Engineer: A lone tryptophan sits in a loop at this site, among several other aromatic residues. The target is a cyclophilin-like fold protein from Bacillus nitratireducens: MSNVLVKLKFENEEVIVRMENTPTAQDFLSLLPMKLTIEDYAGTEKISYLPRKLSVEGTPNGIEAKRGDFNYYAPWGNVAIFYHDFRFSKGLIKLGAIESGIEKLEHHTSNFEMVIEKVE

The starting binder is a 64-residue helical minibinder: SREEEIEALKNMIQREKDIRELYIERAREAGSDSDLLEEYLAEVAAAERRIAALEARLLEVMRQ

The two are predicted to dock like this:
């Protein structure tokens, strides 16, 4: 994990993500600030499609998702914020992890707007 | 490329199958809780619809 923090702002809530120190995470940071529409996927994650695909050079084949992970799913080109653990998924890449407040995201059942920006 | 799209679709299909399996297992564990069982079976059906759509797209791409 790096010292880089990202703030997820939605509906008077703020959630802090501690970013990985990887080329893919750095590529994600180059898109910030962003305003995204967040939607629920399969009762396991909150997703939004990015305006372009990220570099995946040097990444593992996949990962197991953990509750609180801030991930990128390369096949669709979306961020995926997990609020449930999920088995190994090929093409899933960790960008960072939520330090606290994942339940604030989990409770949304309809689409909502989110602003993502660097803290530092 | 066409090959990259085919591989991405196969990956998405596998992931949807994993979601379906998750909810099948949860449905087995729900026991006699009929509201929970109904919820989990609805998620199975949703995953099955997403798989069917992805498989149709895969066939379309493969015929190009």
């Amino acid at each position: 994990m790096s010292n880089v923090l990202v703030k997820l702002k939605f509906e008077n809530e703020e959630v802090i993500v501690r970013m990985e120190n990887t080329p893919t995470a750095q590529d994600f940071l180059s898109l910030l600030p962003m305003k995204l529409t967040i939607e629920d996927y399969a009762g396991t994650e909150k997703i939004s499609y990015l305006p372009r695909k990220l570099s995946v050079e040097g990444t593992p084949n996949g990962i197991e998702a953990k509750r609180g992970d801030f991930n990128y799913y390369a096949p669709w080109g979306n961020v995926a914020i997990f609020y449930h653990d999920f088995r190994f998924s090929k093409g899933l890449i960790k960008l960072g992890a939520i330090e606290s407040g994942i339940e604030k995201l989990e409770h949304h059942t309809s689409n909502f707007e989110m602003v993502i920006e660097k803290v530092e | 490329s066409r090959e990259e799209e085919i591989e991405a679709l196969k990956n998405m299909i596998q992931r949807e199958k994993d979601i379906r399996e998750l909810y099948i297992e949860r449905a087995r564990e729900a026991g006699s809780d009929s509201d929970l069982l109904e919820e989990y079976l609805a998620e199975v059906a949703a995953a099955e619809r997403r798989i069917a759509a992805l498989e149709a797209r895969l066939l379309e791409v493969m015929r190009q």

Analyst: All structures and outcomes here are model predictions, untested by experiment. Every change is to the binder, whose first helix makes most of the contacts.

Engineer: I19, in that helix, packs on the target's A42 and F86. What does I19→L do?

Analyst: It is computed to be unfavorable, so isoleucine stays. No reliable pose emerges. Leucine is the same size but branches differently, so shape may matter here.

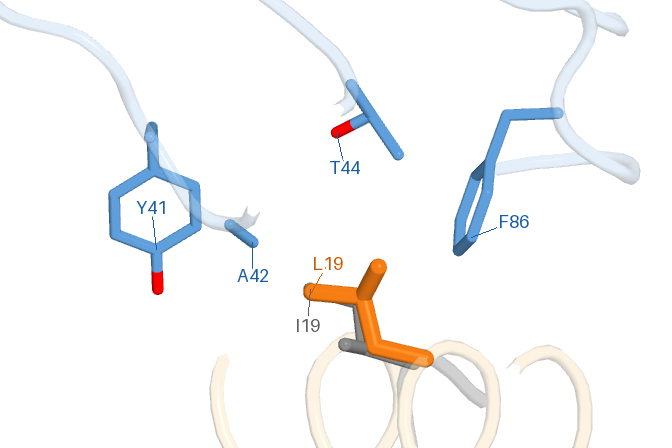
I19→L near target Y41, A42, T44 and F86, with the old side chain gray, the new one orange and target residues blue. These views use one predicted model apiece and draw its polar contacts as dashes; the text follows the consensus of the predictions, so the two can differ.

Engineer: M12 lies against the target's Y73, P75 and W76. How about M12→V?

Analyst: The modelled interaction gets stronger, making this mutant the parent, the design that further changes build on. Valine keeps Y73 and W76, while binder I19 gains target Y41 and binder Y23 packs on target A42. A shorter side chain may let the helix settle closer.

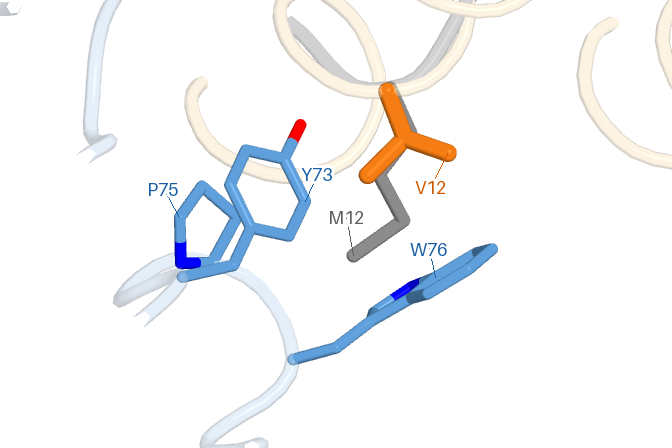
M12→V beside target Y73, P75 and W76.

Engineer: E21 forms a salt bridge with target R87, and R26 grazes target G43 and H84. What about E21→Q + R26→F?

Analyst: That mutant is predicted to bind far more weakly and is dropped. Its placement is uncertain. Both changes remove a charge, and their effects can't be separated.

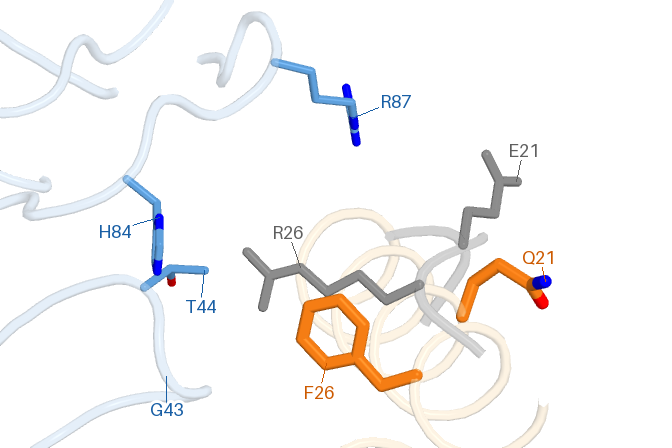
E21→Q + R26→F with target G43, T44, H84 and R87.

Engineer: Y23 packs on target A42 and hydrogen-bonds to its backbone. What if Y23→N + R26→H replaces it and the lightly touching arginine?

Analyst: The modelled interaction gets much weaker, with no dependable pose, so the parent stands. Asparagine probably lacks tyrosine's reach, though losing R26 could also be responsible.

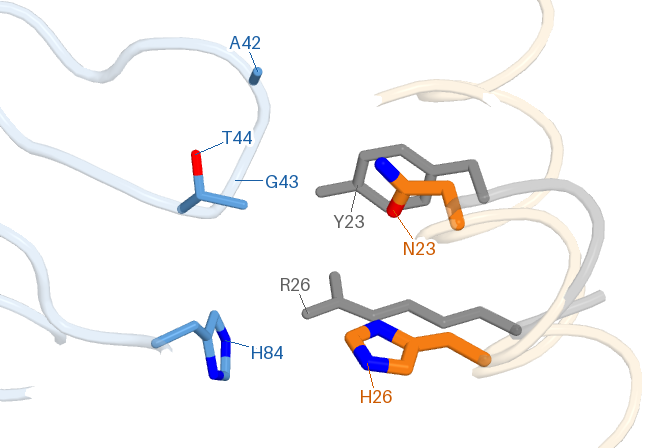
Y23→N + R26→H with target A42, G43, T44 and H84.

Engineer: R15 makes a salt bridge with target E45 and packs on Y73. E43, in the binder's second helix, just brushes target A42. And R15→Y + E43→Y?

Analyst: The pair is computed to be favorable and carries forward. Y15 hydrogen-bonds to E45 and packs on the target's Y73, F86 and S89, while Y43 covers its A42 and G43. Both rings plausibly bury more surface, but neither earns the credit alone.

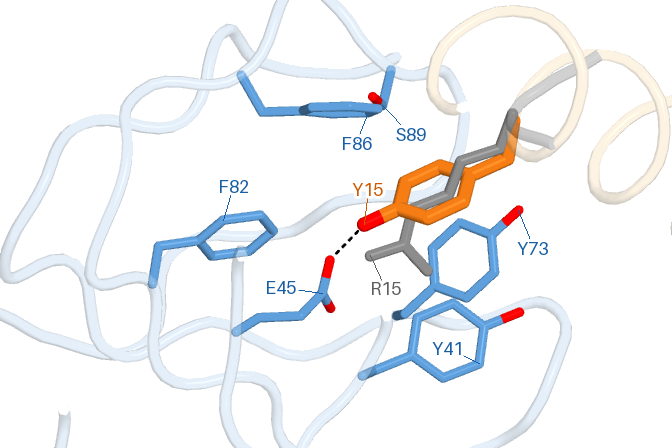
R15→Y among target Y41, E45, Y73, F82, F86 and S89.

Engineer: I19 now touches target Y41, A42 and F86, and the second helix's R50 hydrogen-bonds to Y41. What comes of I19→L + R50→A?

Analyst: It is predicted to bind more weakly and isn't kept. Leucine keeps the same partners, but alanine makes no lasting contact, and binder D18 loses its salt bridge to target R87. Either change could contribute.

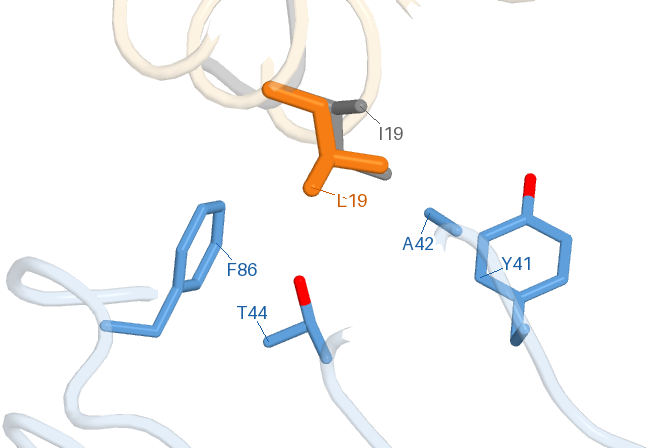
I19→L beside target Y41, A42, T44 and F86.

Engineer: V12 rests on target Y73 and W76. What does V12→M do in this parent?

Analyst: The modelled interaction gets weaker, so valine remains. Methionine touches only W76, although binder R26 gains a hydrogen bond to target H84. The compact side chain again seems the better fit.

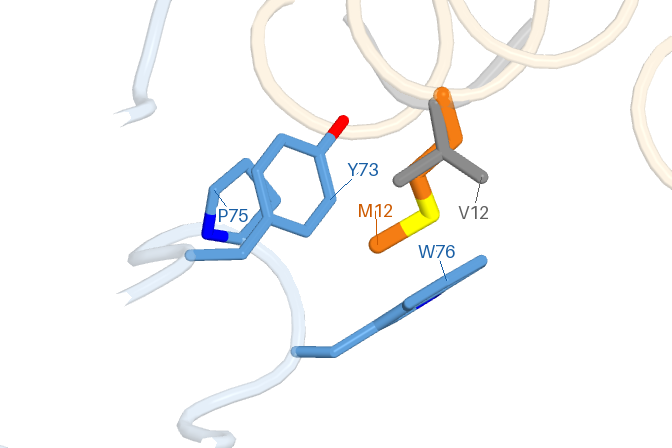
V12→M with target Y73, P75 and W76.

Engineer: R26 only skims the target's G43, T44 and H84. How does R26→Q fare alone?

Analyst: It is computed to be strongly unfavorable and is discarded. The complex has no trustworthy pose. Such faint contacts don't explain the size of the loss.

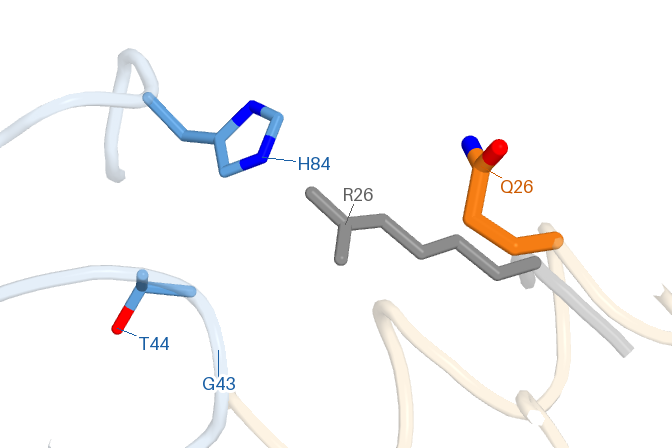
R26→Q near target G43, T44 and H84.

Engineer: Y15 hydrogen-bonds to target E45 and packs on Y73, F86 and S89. What about Y15→N?

Analyst: Binding is predicted to be much weaker, so tyrosine stays. The binder finds no convincing position. Asparagine can hydrogen-bond, but is probably too short to fill the space between the target's rings.

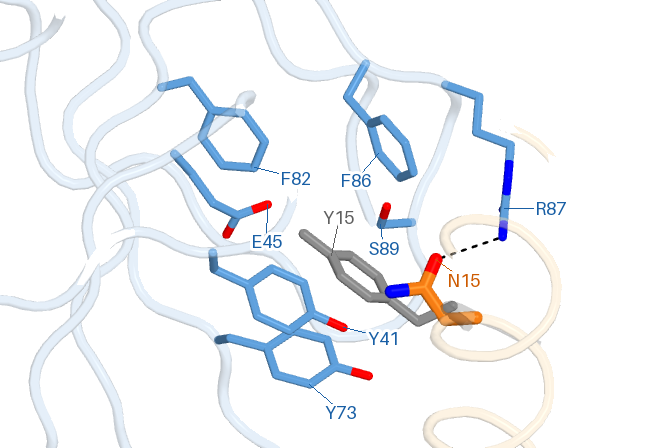
Y15→N among target Y41, E45, Y73, F82, F86, R87 and S89.

Engineer: And Y15→E, in place of those same tyrosine contacts?

Analyst: The modelled interaction gets far weaker, again without a reliable pose, and the parent holds. Glutamate gives up the ring and would likely bring negative charge near target E45.

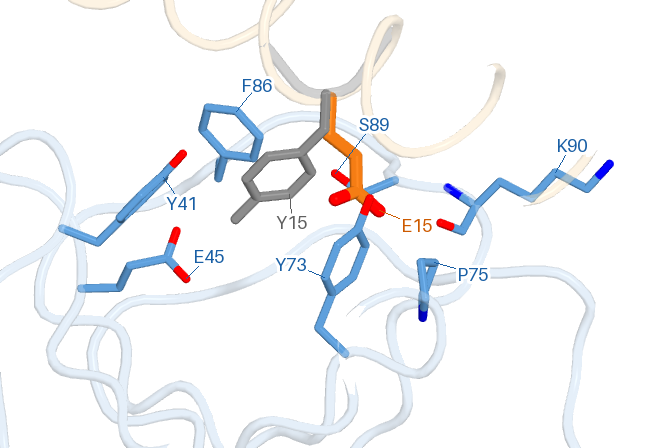
Y15→E laid onto the earlier design's pose, with target Y41, E45, Y73, P75, F86, S89 and K90.

Engineer: D18 packs on target F86 and R87 and pairs with R87's charge. I19 sits on Y41, A42 and F86. What does D18→L + I19→S do?

Analyst: It is computed to be highly unfavorable and is set aside. No clear docking emerges. One change removes a salt bridge and the other shrinks a hydrophobic contact, so both are suspects.

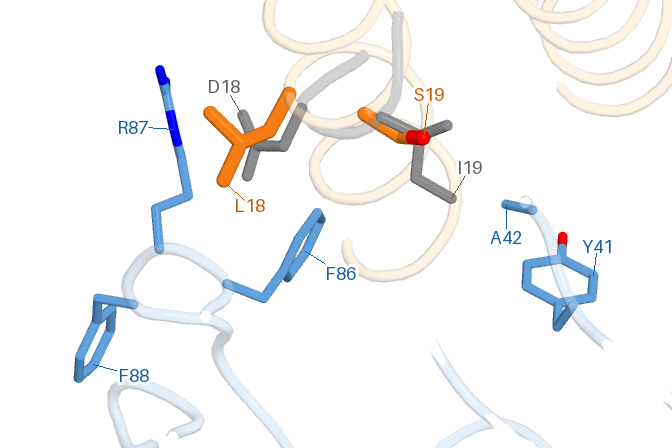
D18→L + I19→S laid onto the earlier design's pose, with target Y41, A42, F86, R87 and F88.

Engineer: L22, like I19, packs on target F86. How about I19→L + L22→K?

Analyst: This mutant is predicted to bind far more weakly and goes no further. Its pose is unresolved. Lysine may suit F86 poorly, though I19→L already costs something alone in the starting design.

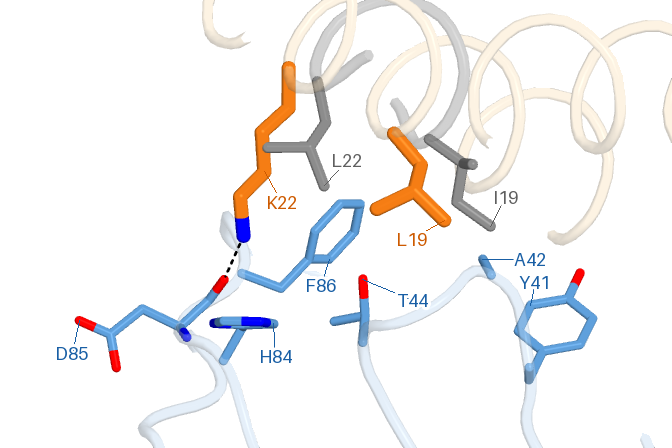
I19→L + L22→K with target Y41, A42, T44, H84, D85 and F86.

Engineer: A8, early in the first helix, touches target P75. What happens with A8→D?

Analyst: The modelled interaction gets stronger, and this becomes the parent. Aspartate keeps P75 and adds a salt bridge to target K53, which probably outweighs binder N11 losing its own contact with P75.

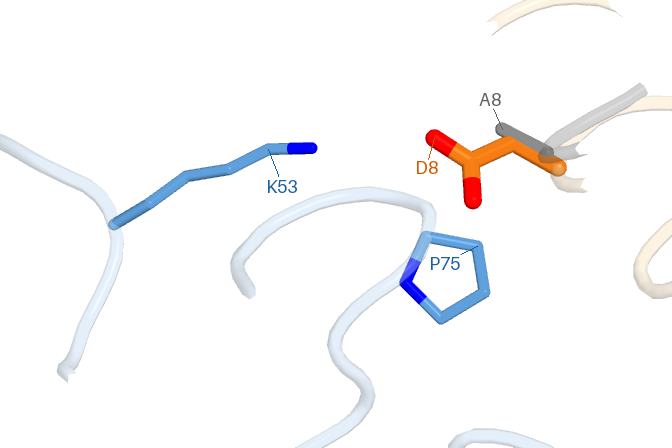
A8→D beside target K53 and P75.

Engineer: The binder's Y43 covers target A42 and G43. And Y43→I?

Analyst: The change is computed to be unfavorable, so tyrosine is retained. Isoleucine reaches only A42. Binder Y23 gains hydrogen bonds to target T44 and the G43 backbone, and binder R26 packs on target H84, but these apparently don't replace a broad ring lying over glycine.

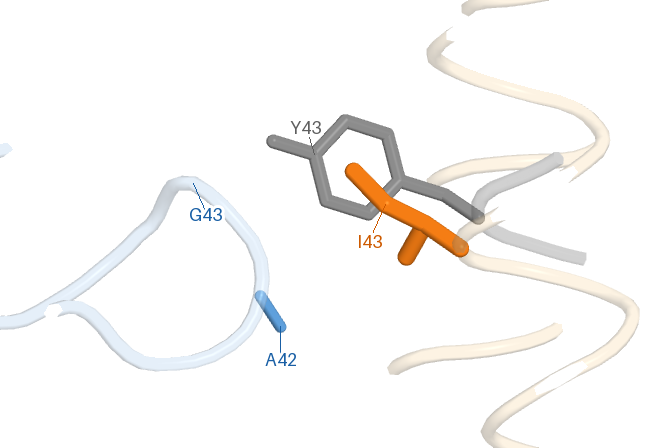
Y43→I against target A42 and G43.

Engineer: E16 hydrogen-bonds to target Y41, which I19 also touches, along with A42 and F86. What about E16→K + I19→F?

Analyst: It is predicted to bind much more weakly and is dropped. Yet lysine keeps the hydrogen bond and packs on target Y41 and W76, while phenylalanine trades A42 for T44, E45 and F82. Binder R50 loses its bond to Y41. Crowding or the charge reversal may be responsible, but the added contacts offer no clear explanation.

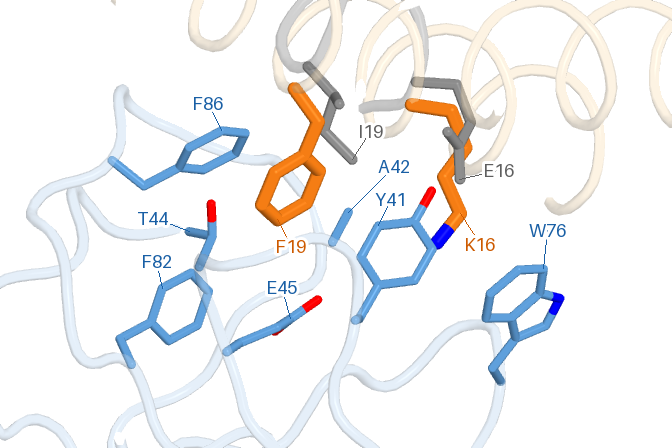
E16→K + I19→F with target Y41, A42, T44, E45, W76, F82 and F86.

Engineer: V12 now touches target Y73, P75 and W76, and Y15 still meets E45, Y73, F86 and S89. How does V12→M + Y15→H do?

Analyst: The modelled interaction gets weaker, leaving the parent in place. Methionine keeps valine's partners. Histidine hydrogen-bonds to E45 and S89 and packs on F86, but loses Y73. The smaller ring may matter, though V12→M alone is also unfavorable in an earlier parent.

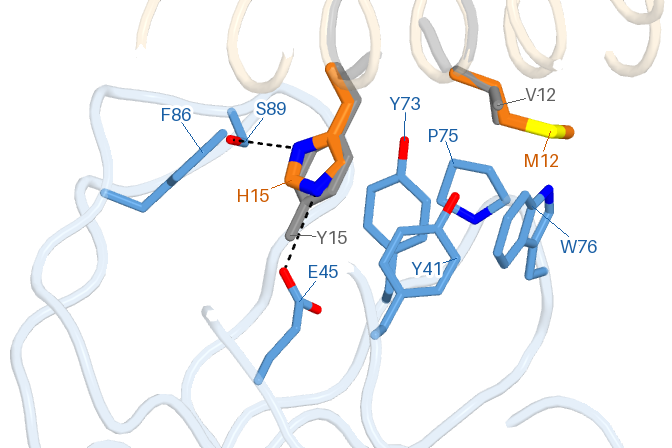
V12→M + Y15→H with target Y41, E45, Y73, P75, W76, F86 and S89.

Engineer: What about D18→W + I19→E, replacing the salt bridge to target R87 and the packing on Y41, A42 and F86?

Analyst: That is computed to be very unfavorable and isn't adopted. Tryptophan packs on F86 and R87 without the salt bridge. Glutamate hydrogen-bonds to target T44, but loses Y41 and sits near target E45, where like charges probably repel.

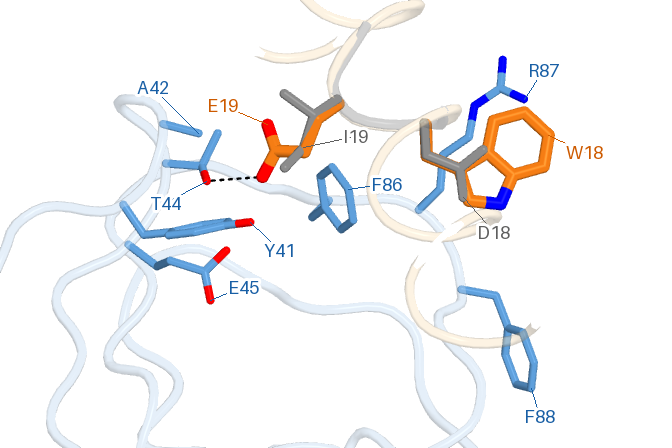
D18→W + I19→E with target Y41, A42, T44, E45, F86, R87 and F88.

Engineer: D18 contacts target F86 and R87, while A52 in the second helix has no lasting target contact. What does D18→N + A52→V give?

Analyst: The mutant is predicted to bind more tightly and is kept. Asparagine gives up the salt bridge, retains the packing, and hydrogen-bonds to target S89 and the F88 backbone. Its amide can donate hydrogen bonds as well as accept them, which may suit this loop. V52 stays off the interface, but an indirect contribution can't be excluded.

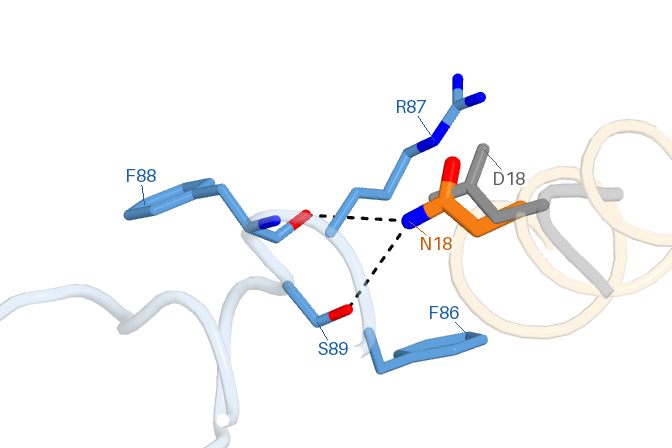
D18→N beside target F86, R87, F88 and S89.

Engineer: Which design comes out best overall?

Analyst: That one, carrying A8→D + M12→V + R15→Y + D18→N + E43→Y + A52→V. It is predicted to bind far more tightly than the start, with a confidently modelled interface: SREEEIEDLKNVIQYEKNIRELYIERAREAGSDSDLLEEYLAYVAAAERRIVALEARLLEVMRQ

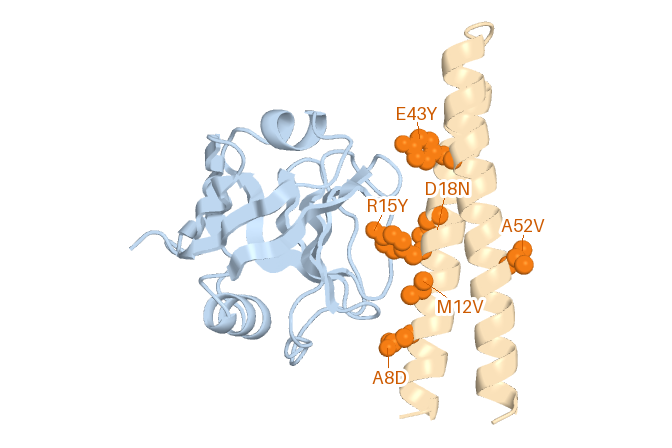
The final complex, with the target pale blue, the binder pale orange and side chains that differ from the start as orange spheres.

Engineer: So what does this target want from a binder?

Analyst: The predictions favor a helix that fits closely against the target's aromatic residues. That means compact V12 against Y73, P75 and W76, a ring at Y15 bridging Y73 and F86 while bonding to E45, and hydrophobic I19 and L22 on F86. From the second helix, Y43 covers A42 and G43.

Around that core, they favor binder D8 opposite target K53, and N18, seen only together with V52, along the F86 to S89 loop. Binder E16 and R50 keep hydrogen bonds to target Y41, and Y23 keeps one to the A42 backbone, though none is changed alone.

They argue against methionine at binder position 12, small polar or acidic residues at 15, and replacing I19, even with leucine. They also favor keeping R26, however little it appears to touch.